# Side-chain swaps in a minibinder against a DUF3795 protein

The target is a bacterial DUF3795 domain-containing protein.

Target sequence: MGTITTIAPCGINCTLCHAFQDVKKKCPGCRSTTGIIRKSCLNCAISNCDKKEDYCFECMEYPCKRLKYLDKQYRLKYKMSILENLDYIRQKGEEAFIISQNKKYTCPDCGKLRTVHYDYCIYCKQEKKK

Starting binder sequence: SEREMQSILKVLEFYRKWMKEAEDASEFRDLMQDAANFVFWELYMVIDDEDVFDRYENRAYALVKSTPPSPAQADLFIDGLMEIVREVFAQQ

Modelled complex:
């Protein structure tokens, strides 16, 4: 019996997203059918795409303009490529991708998972402010 | 904070360029929506007060709804989003 993956169809790893990690206003993940409250997520063009593939690399138009724009945004702001994520998943599978992601983003100092949105561990920074 | 604001404005300059190069109204609309989504994704990490956040977010999405989907409107739209970003960071 499969579970709903925490990897969005566009290649974003929700477990590395600050909204997913947020304890106050927690995002349930891009594949959730309930609990998504942020308008930016509700209005996401990829989430609302009428082609409805499991992953965007399964689409005949892959990589489409909409996906390329989002990829450029992530590369510019966070130095992370969602197209590279999608290509990894297609080649090596979702399980291998998740293992690779956890290795890359686990903070070596505290063992908590970082986010792609910051180039430092927010938990270690919060601890030092005490 | 100035550095964080400038990084957001830099991405909005790419959206300005993409909107001016959009091939049709549908692409232009998608870019407007995506730019607004990007801004409020970022401002979620900056604005603590939910009522303040909602007011700015509603202003941005009203701009999305009111802007004709034409490349000639790209500067007006992006300037409007940049104004919101600058206002938010001025209140920090």
């Amino acid at each position: 019996m499969g579970t709903i993956t925490t990897i969005a169809p566009c290649g974003i790893n929700c477990t590395l997203c600050h909204a997913f990690q947020d304890v106050k206003k927690k995002c349930p993940g891009c594949r959730s059918t309930t609990g998504i409250i942020r308008k930016s997520c509700l209005n996401c063009a990829i989430s609302n795409c009428d082609k409805k593939e499991d992953y965007c690399f399964e689409c005949m138009e892959y990589p489409c303009k909409r996906l390329k724009y989002l990829d450029k945004q992530y590369r510019l702001k966070y130095k992370m490529s969602i197209l590279e994520n999608l290509d990894y998943i297609r080649q090596k599978g979702e399980e291998a991708f998740i293992i690779s992601q956890n290795k890359k983003y686990t903070c070596p100092d505290c063992g908590k998972l970082r986010t792609v949105h910051y180039d430092y561990c927010i938990y270690c920074k919060q601890e030092k402010k005490k | 904070s100035e550095r964080e604001m400038q990084s957001i404005l830099k991405v909005l300059e790419f959206y300005r360029k993409w909107m001016k190069e959009a091939e049709d109204a549908s692409e232009f609309r998608d870019l407007m929506q995506d730019a607004a989504n990007f801004v409020f994704w970022e401002l979620y990490m900056v604005i603590d007060d939910e009522d303040v956040f909602d007011r700015y977010e509603n202003r941005a999405y009203a701009l999305v709804k009111s802007t004709p989907p034409s490349p000639a409107q790209a500067d007006l739209f992006i300037d409007g989003l940049m104004e919101i970003v600058r206002e938010v960071f001025a209140q920090q």

All structures and binding effects described here are computed predictions rather than experimental measurements.

## Helix 2 and the target helices it faces

Trial 1 makes the swap E27→Q in helix 2 of the starting binder, the first parent sequence, and gives a far poorer predicted binder. E27 forms a salt bridge with target K65 and a hydrogen bond with target Y69, whereas the variant cannot be placed reliably. Glutamine keeps the size and can still hydrogen-bond, which suggests that the negative charge matters.

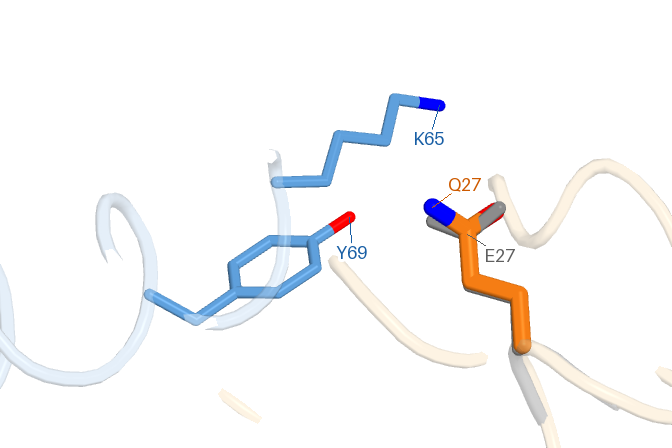
E27→Q on the parent pose, with the old side chain gray, the new one orange, and target K65 and Y69 blue. These views use one predicted model apiece and draw its polar contacts as dashes; the discussion ignores those that don't recur across predictions.

In trial 2, Q33→H is expected to reduce affinity sharply. Q33, on helix 2, rests against target N43, and with histidine no dependable binding mode emerges. The rigid ring may not fit where a flexible amide does.

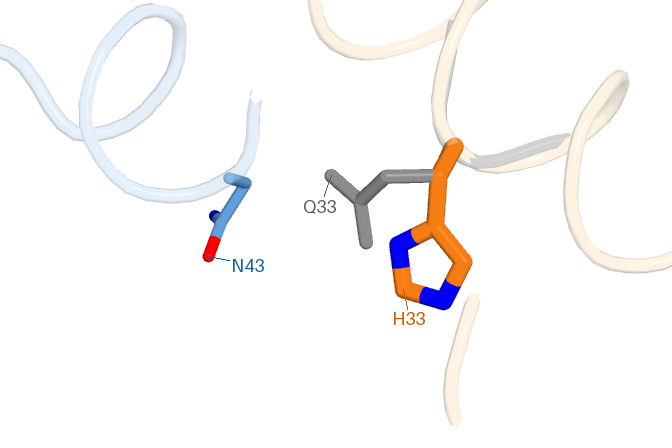
Q33→H on the parent pose, beside target N43.

Trial 3, E42→P, is predicted to destabilize the complex severely. E42 lies against target K77, pairs with its charge and hydrogen-bonds to target Y78. Proline can make neither polar interaction and may also distort helix 2, either of which could explain the variant's uncertain placement.

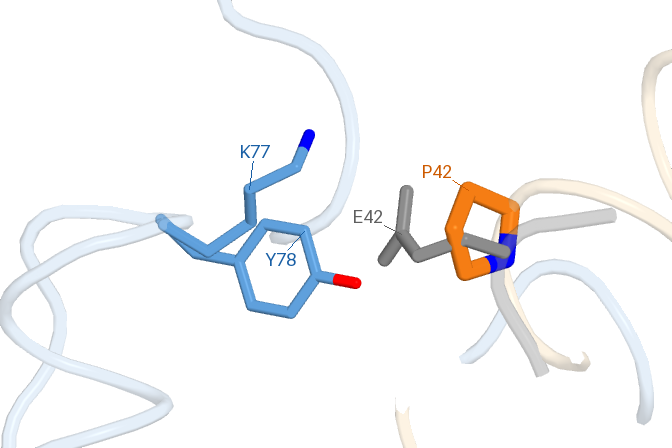
E42→P on the parent pose, with target K77 and Y78.

With L31→G, trial 4 comes out far behind in the prediction. L31 contacts target Y69, while the variant has no well-defined pose. Glycine removes a hydrophobic partner for the tyrosine and probably loosens helix 2.

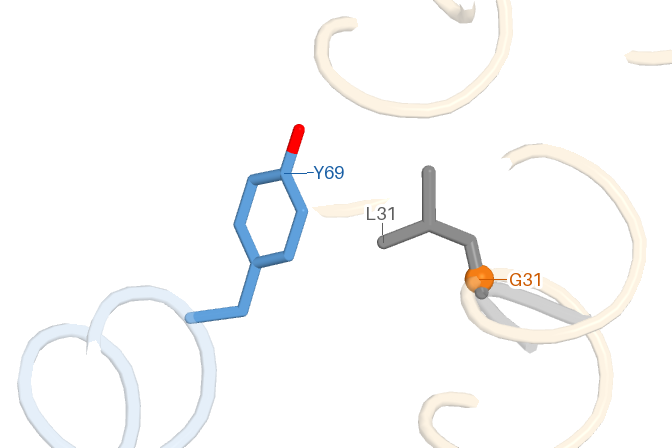
L31→G on the parent pose, next to target Y69.

Trial 5 tests N37→Q, a much poorer predicted binder. N37, midway along helix 2, sits against target S40 and hydrogen-bonds to its backbone. Glutamine only grazes target S40 and C44, the binder shifts, and its W41 loses contact with target C17, A19 and R38. One extra methylene appears to spoil a closely spaced hydrogen bond.

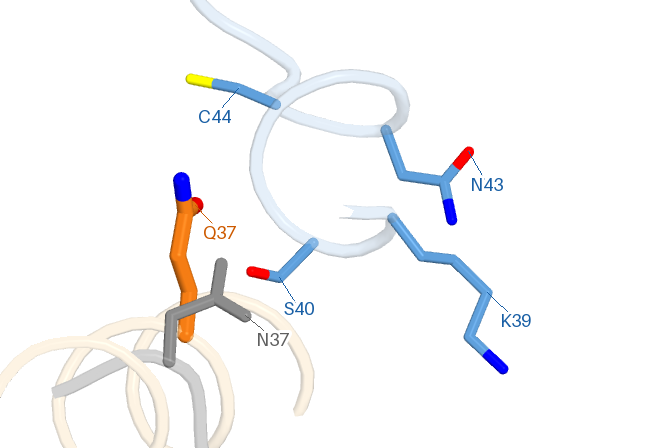
N37→Q among target K39, S40, N43 and C44.

## Helix 2 and the flanking binder helices

Trial 6 combines E27→Y/E57→D and is expected to reduce affinity greatly. In the parent sequence, E27 engages target K65 and Y69, and E57 on helix 3 lies along target K39. The variant finds no convincing position. Lost charge at 27 would agree with trial 1, but shorter reach at 57 may also contribute.

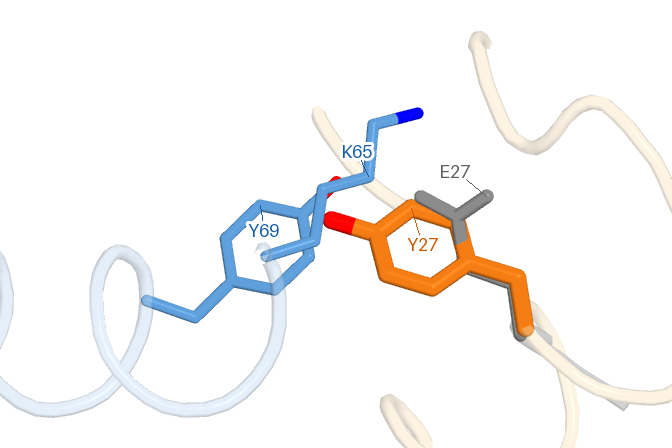
E27→Y on the parent pose, with target K65 and Y69.

F38→Q, in trial 7, falls far behind in the prediction. The ring of F38 on helix 2 leans on target Q73, and the model cannot dock the glutamine variant with confidence. A flexible polar chain is probably a poor substitute for that broad nonpolar face.

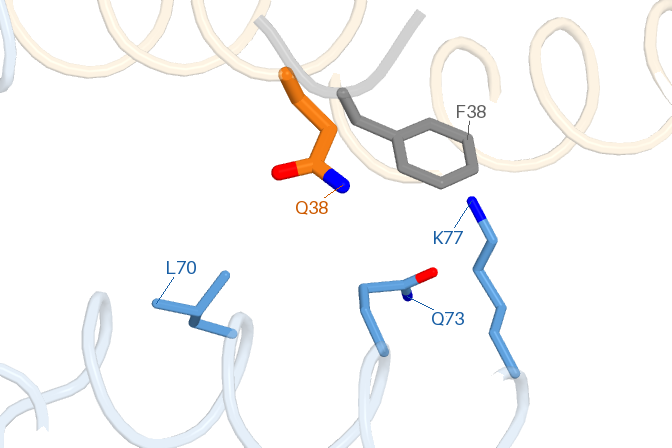
F38→Q near target L70, Q73 and K77.

Trial 8, F38→V/Y61→K, is predicted to destabilize the complex strongly. It removes the rings that meet target Q73 and K39, respectively, and leaves the pose unresolved. Valine may be too small at 38, and the new lysine on helix 3 may repel target K39; the trial cannot separate these effects.

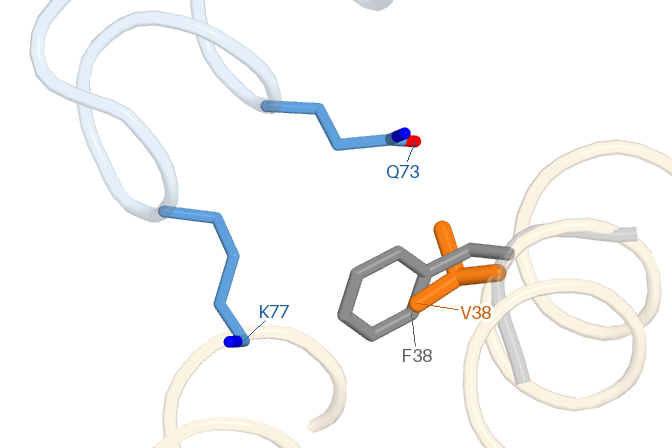
F38→V on the parent pose, with target Q73 and K77.

In trial 9, E57→M makes a far poorer predicted binder. E57 runs alongside target K39, but the variant has no reliable placement. Since methionine offers similar length, the acid's charge may help near this lysine, even without a modelled salt bridge.

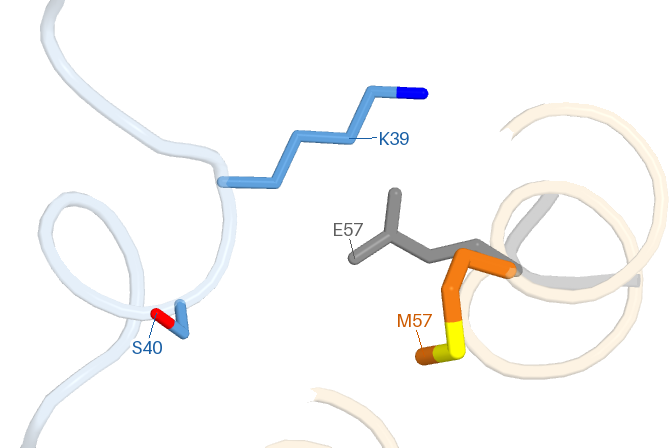
E57→M beside target K39 and S40.

Trial 10 introduces F14→N on helix 1 and is expected to reduce affinity markedly. F14 covers target K72 and L76, and with asparagine the binding mode becomes uncertain. A short amide probably cannot replace a ring against leucine and the hydrocarbon stem of lysine.

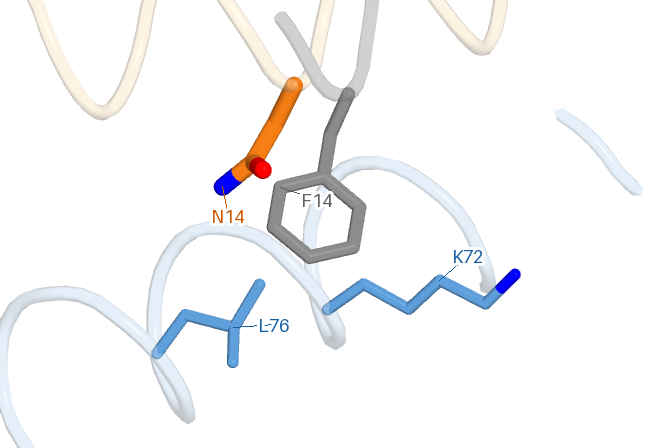
F14→N facing target K72 and L76.

## The middle and end of helix 2

Trial 11, D34→G, comes out ahead in the prediction. D34 only brushes target A45 and R66, and glycine has just a marginal contact with target Q73. Elsewhere, binder W18 gains contact with target L76 and binder E27 settles against target K65 and Y69, while binder F14 and E42 lose their packing against target K72 and K77, respectively. Removing a poorly paired acid may let the helix seat more comfortably. D34→G is carried into the parent sequence.

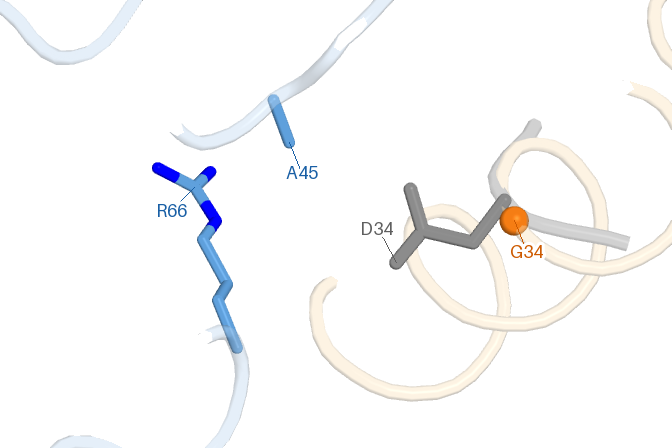
D34→G near target A45 and R66.

In trial 12, W41→G/M45→E is predicted to destabilize the complex greatly. W41 nestles among target C17, A19, R38, C41 and H117, hydrogen-bonding to the last, while M45 meets target H18 and Y118. The variant binds in a different pose, with G41 skimming target K65, R66 and Y69, and E45 touching target K65 and forming a salt bridge with target K68. Losing both nonpolar side chains plausibly releases this end of the helix.

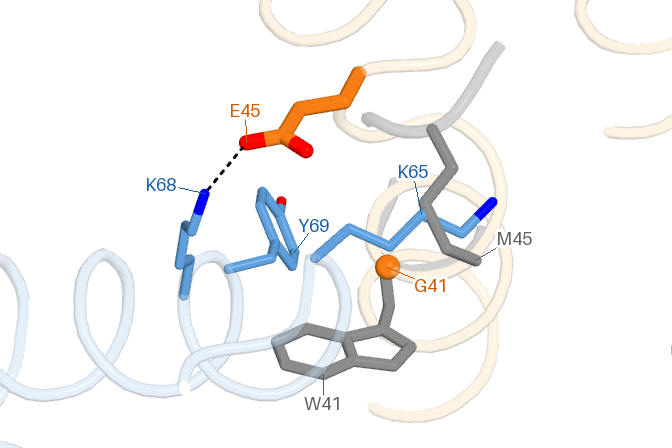
W41→G/M45→E with target K65, K68 and Y69, the parent overlaid on the variant's pose.

Trial 13 pairs E27→D/W41→S and yields a much poorer predicted binder. The pose changes again: D27 pairs with target K25 instead of K65, and S41 meets target Y69, away from the tryptophan's site. Both swaps shorten an interface side chain, so either could be responsible.

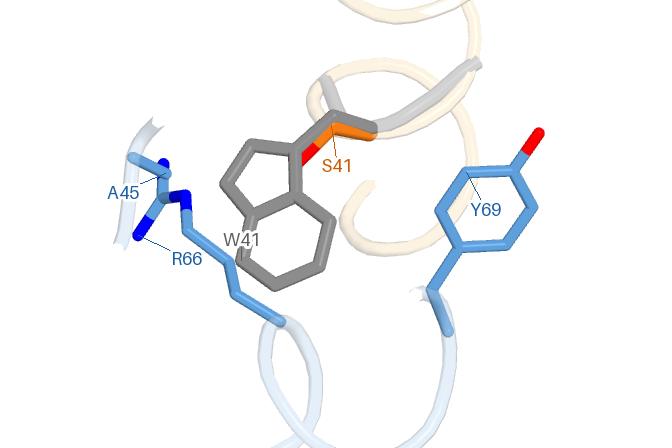
W41→S with target A45, R66 and Y69, the parent overlaid on the variant's pose.

F40→A/E50→S, in trial 14, is expected to enhance affinity. F40 on helix 2 has no persistent target contact, and alanine scarcely reaches target S40. E50 on helix 3 forms a salt bridge with target K25, which serine gives up.

These local changes do not explain the gain, which may come from a small adjustment across the interface. Binder V11, F14 and M45 gain contacts with target L76, K72 and H117, respectively. Meanwhile, binder W18 leaves target L76, E27 loses its packing against target Y69, and W41 loses its hydrogen bond to target H117. Neither swap can be credited alone, and both join D34→G in the parent sequence.

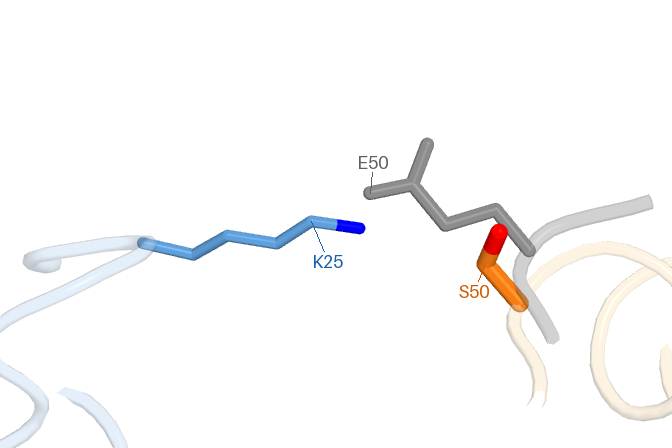
E50→S beside target K25.

## Across the binding face and away from it

Trial 15, E23→Q/L31→Y, comes out behind in the prediction. The binder's loop residue E23 forms a salt bridge with target K65, which glutamine hardly reaches. Y31 still contacts target Y69, as leucine does, but binder E27 loses its hydrogen bond to that residue. New contacts from binder V11 to target Q73 and binder Y15 to target Y69 apparently fail to offset the polar losses.

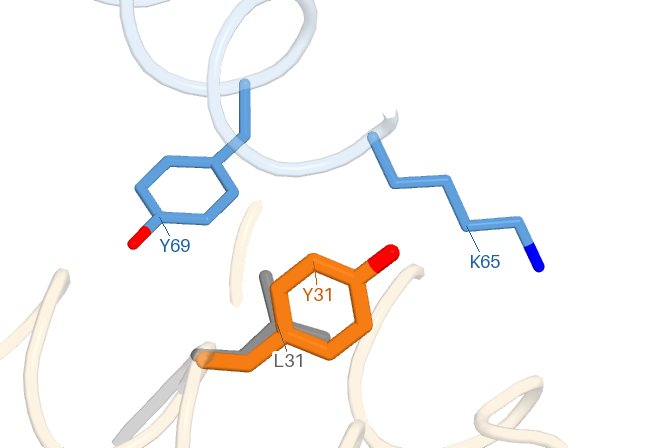
L31→Y with target K65 and Y69.

In trial 16, N37→K is expected to reduce affinity steeply. N37 now hydrogen-bonds to the target backbone at S40 and N43, whereas lysine makes only a glancing contact with target L70 in a different pose. Together with trial 5, this suggests a site suited to a short amide.

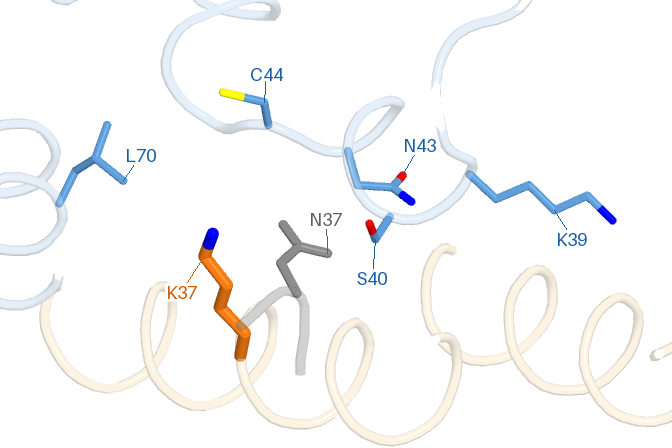
N37→K with target K39, S40, N43, C44 and L70.

Trial 17, M5→A/G80→L, comes out about level in the prediction. These positions, on helices 1 and 4, make no lasting target contact before or after the swaps, which probably explains their tolerance. The parent sequence stays as it is.

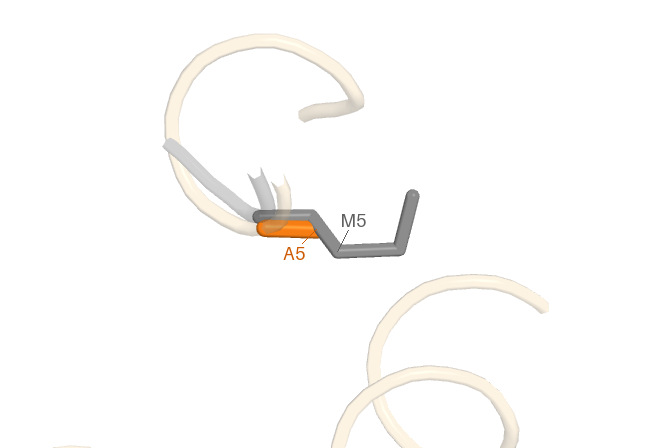
M5→A, with no target residue close enough to draw.

With W41→G/V52→L, trial 18 gives a poorer predicted binder. Glycine keeps none of the tryptophan's contacts with target C17, A19, R38, C41 and H117, and position 52 on helix 3 has no steady contact with either side chain. The missing ring is the likelier cause, though it is not tested alone. The penalty is milder than in trial 12, perhaps because M45 remains or because the parent sequence differs.

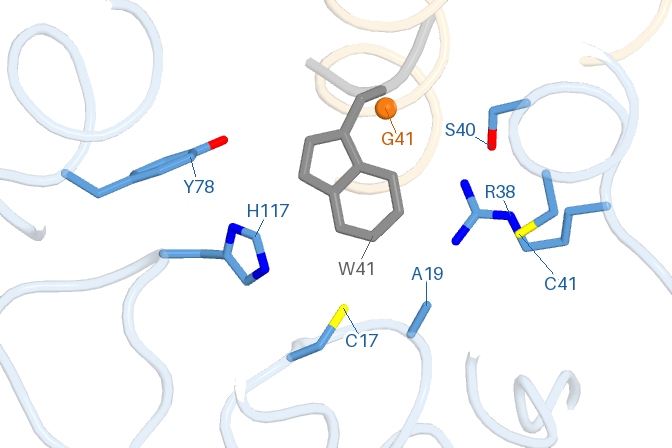
W41→G amid target C17, A19, R38, C41 and H117.

Trial 19, D30→S/E57→R, is predicted to destabilize the complex severely. D30 on helix 2 rests against target R66 in a salt bridge, and E57 contacts target K39; the variant has no trustworthy pose. Removing one acid and reversing the charge of another probably spoils the match to this basic surface, though each swap's share is unknown.

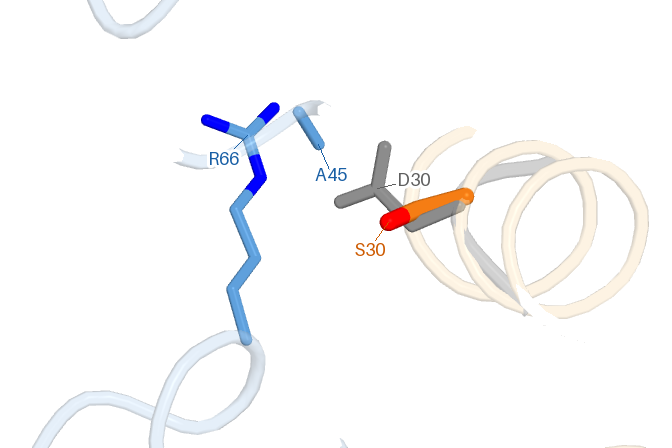
D30→S on the parent pose, near target A45 and R66.

## The interface as a whole

The best design is that of trial 14, carrying D34→G/F40→A/E50→S. It is a far better predicted binder than the starting design, and its interface is modelled with confidence.

Final binder sequence: SEREMQSILKVLEFYRKWMKEAEDASEFRDLMQGAANFVAWELYMVIDDSDVFDRYENRAYALVKSTPPSPAQADLFIDGLMEIVREVFAQQ

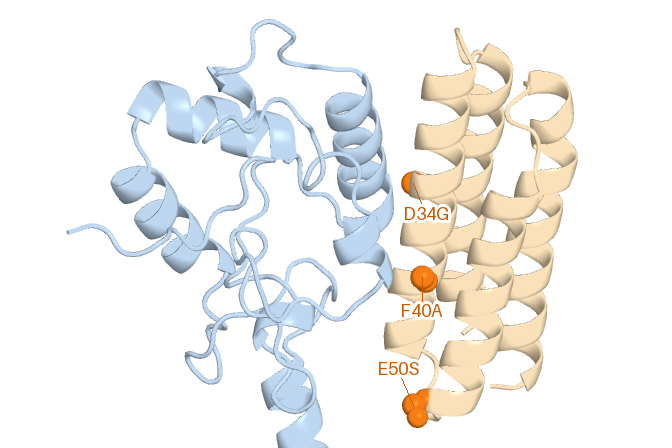
The final complex, with the target pale blue, the binder pale orange and D34→G/F40→A/E50→S as orange spheres.

The predictions favor acidic binder residues opposite the target's basic ones: E23 and E27 at K65, D30 at R66, E42 at K77 and E57 at K39. The case for charge itself is clearest at E27. They also favor large nonpolar side chains, with F14 on target K72 and L76, L31 on target Y69, and F38 on target Q73 and K77. Paired swaps suggest the same for W41 and M45, around target C17–A19, H117 and Y118.

Among the binder's polar contacts, the predictions prefer glutamine at 33 against target N43 and a short asparagine at 37 against the target backbone. Small residues are favored where contact is marginal: glycine at 34, and alanine at 40 in company with serine at 50. The swaps to avoid are those that neutralize or reverse the acids facing target K65, R66, K77 and K39, shrink the nonpolar contacts, lengthen residue 37 or put proline into helix 2.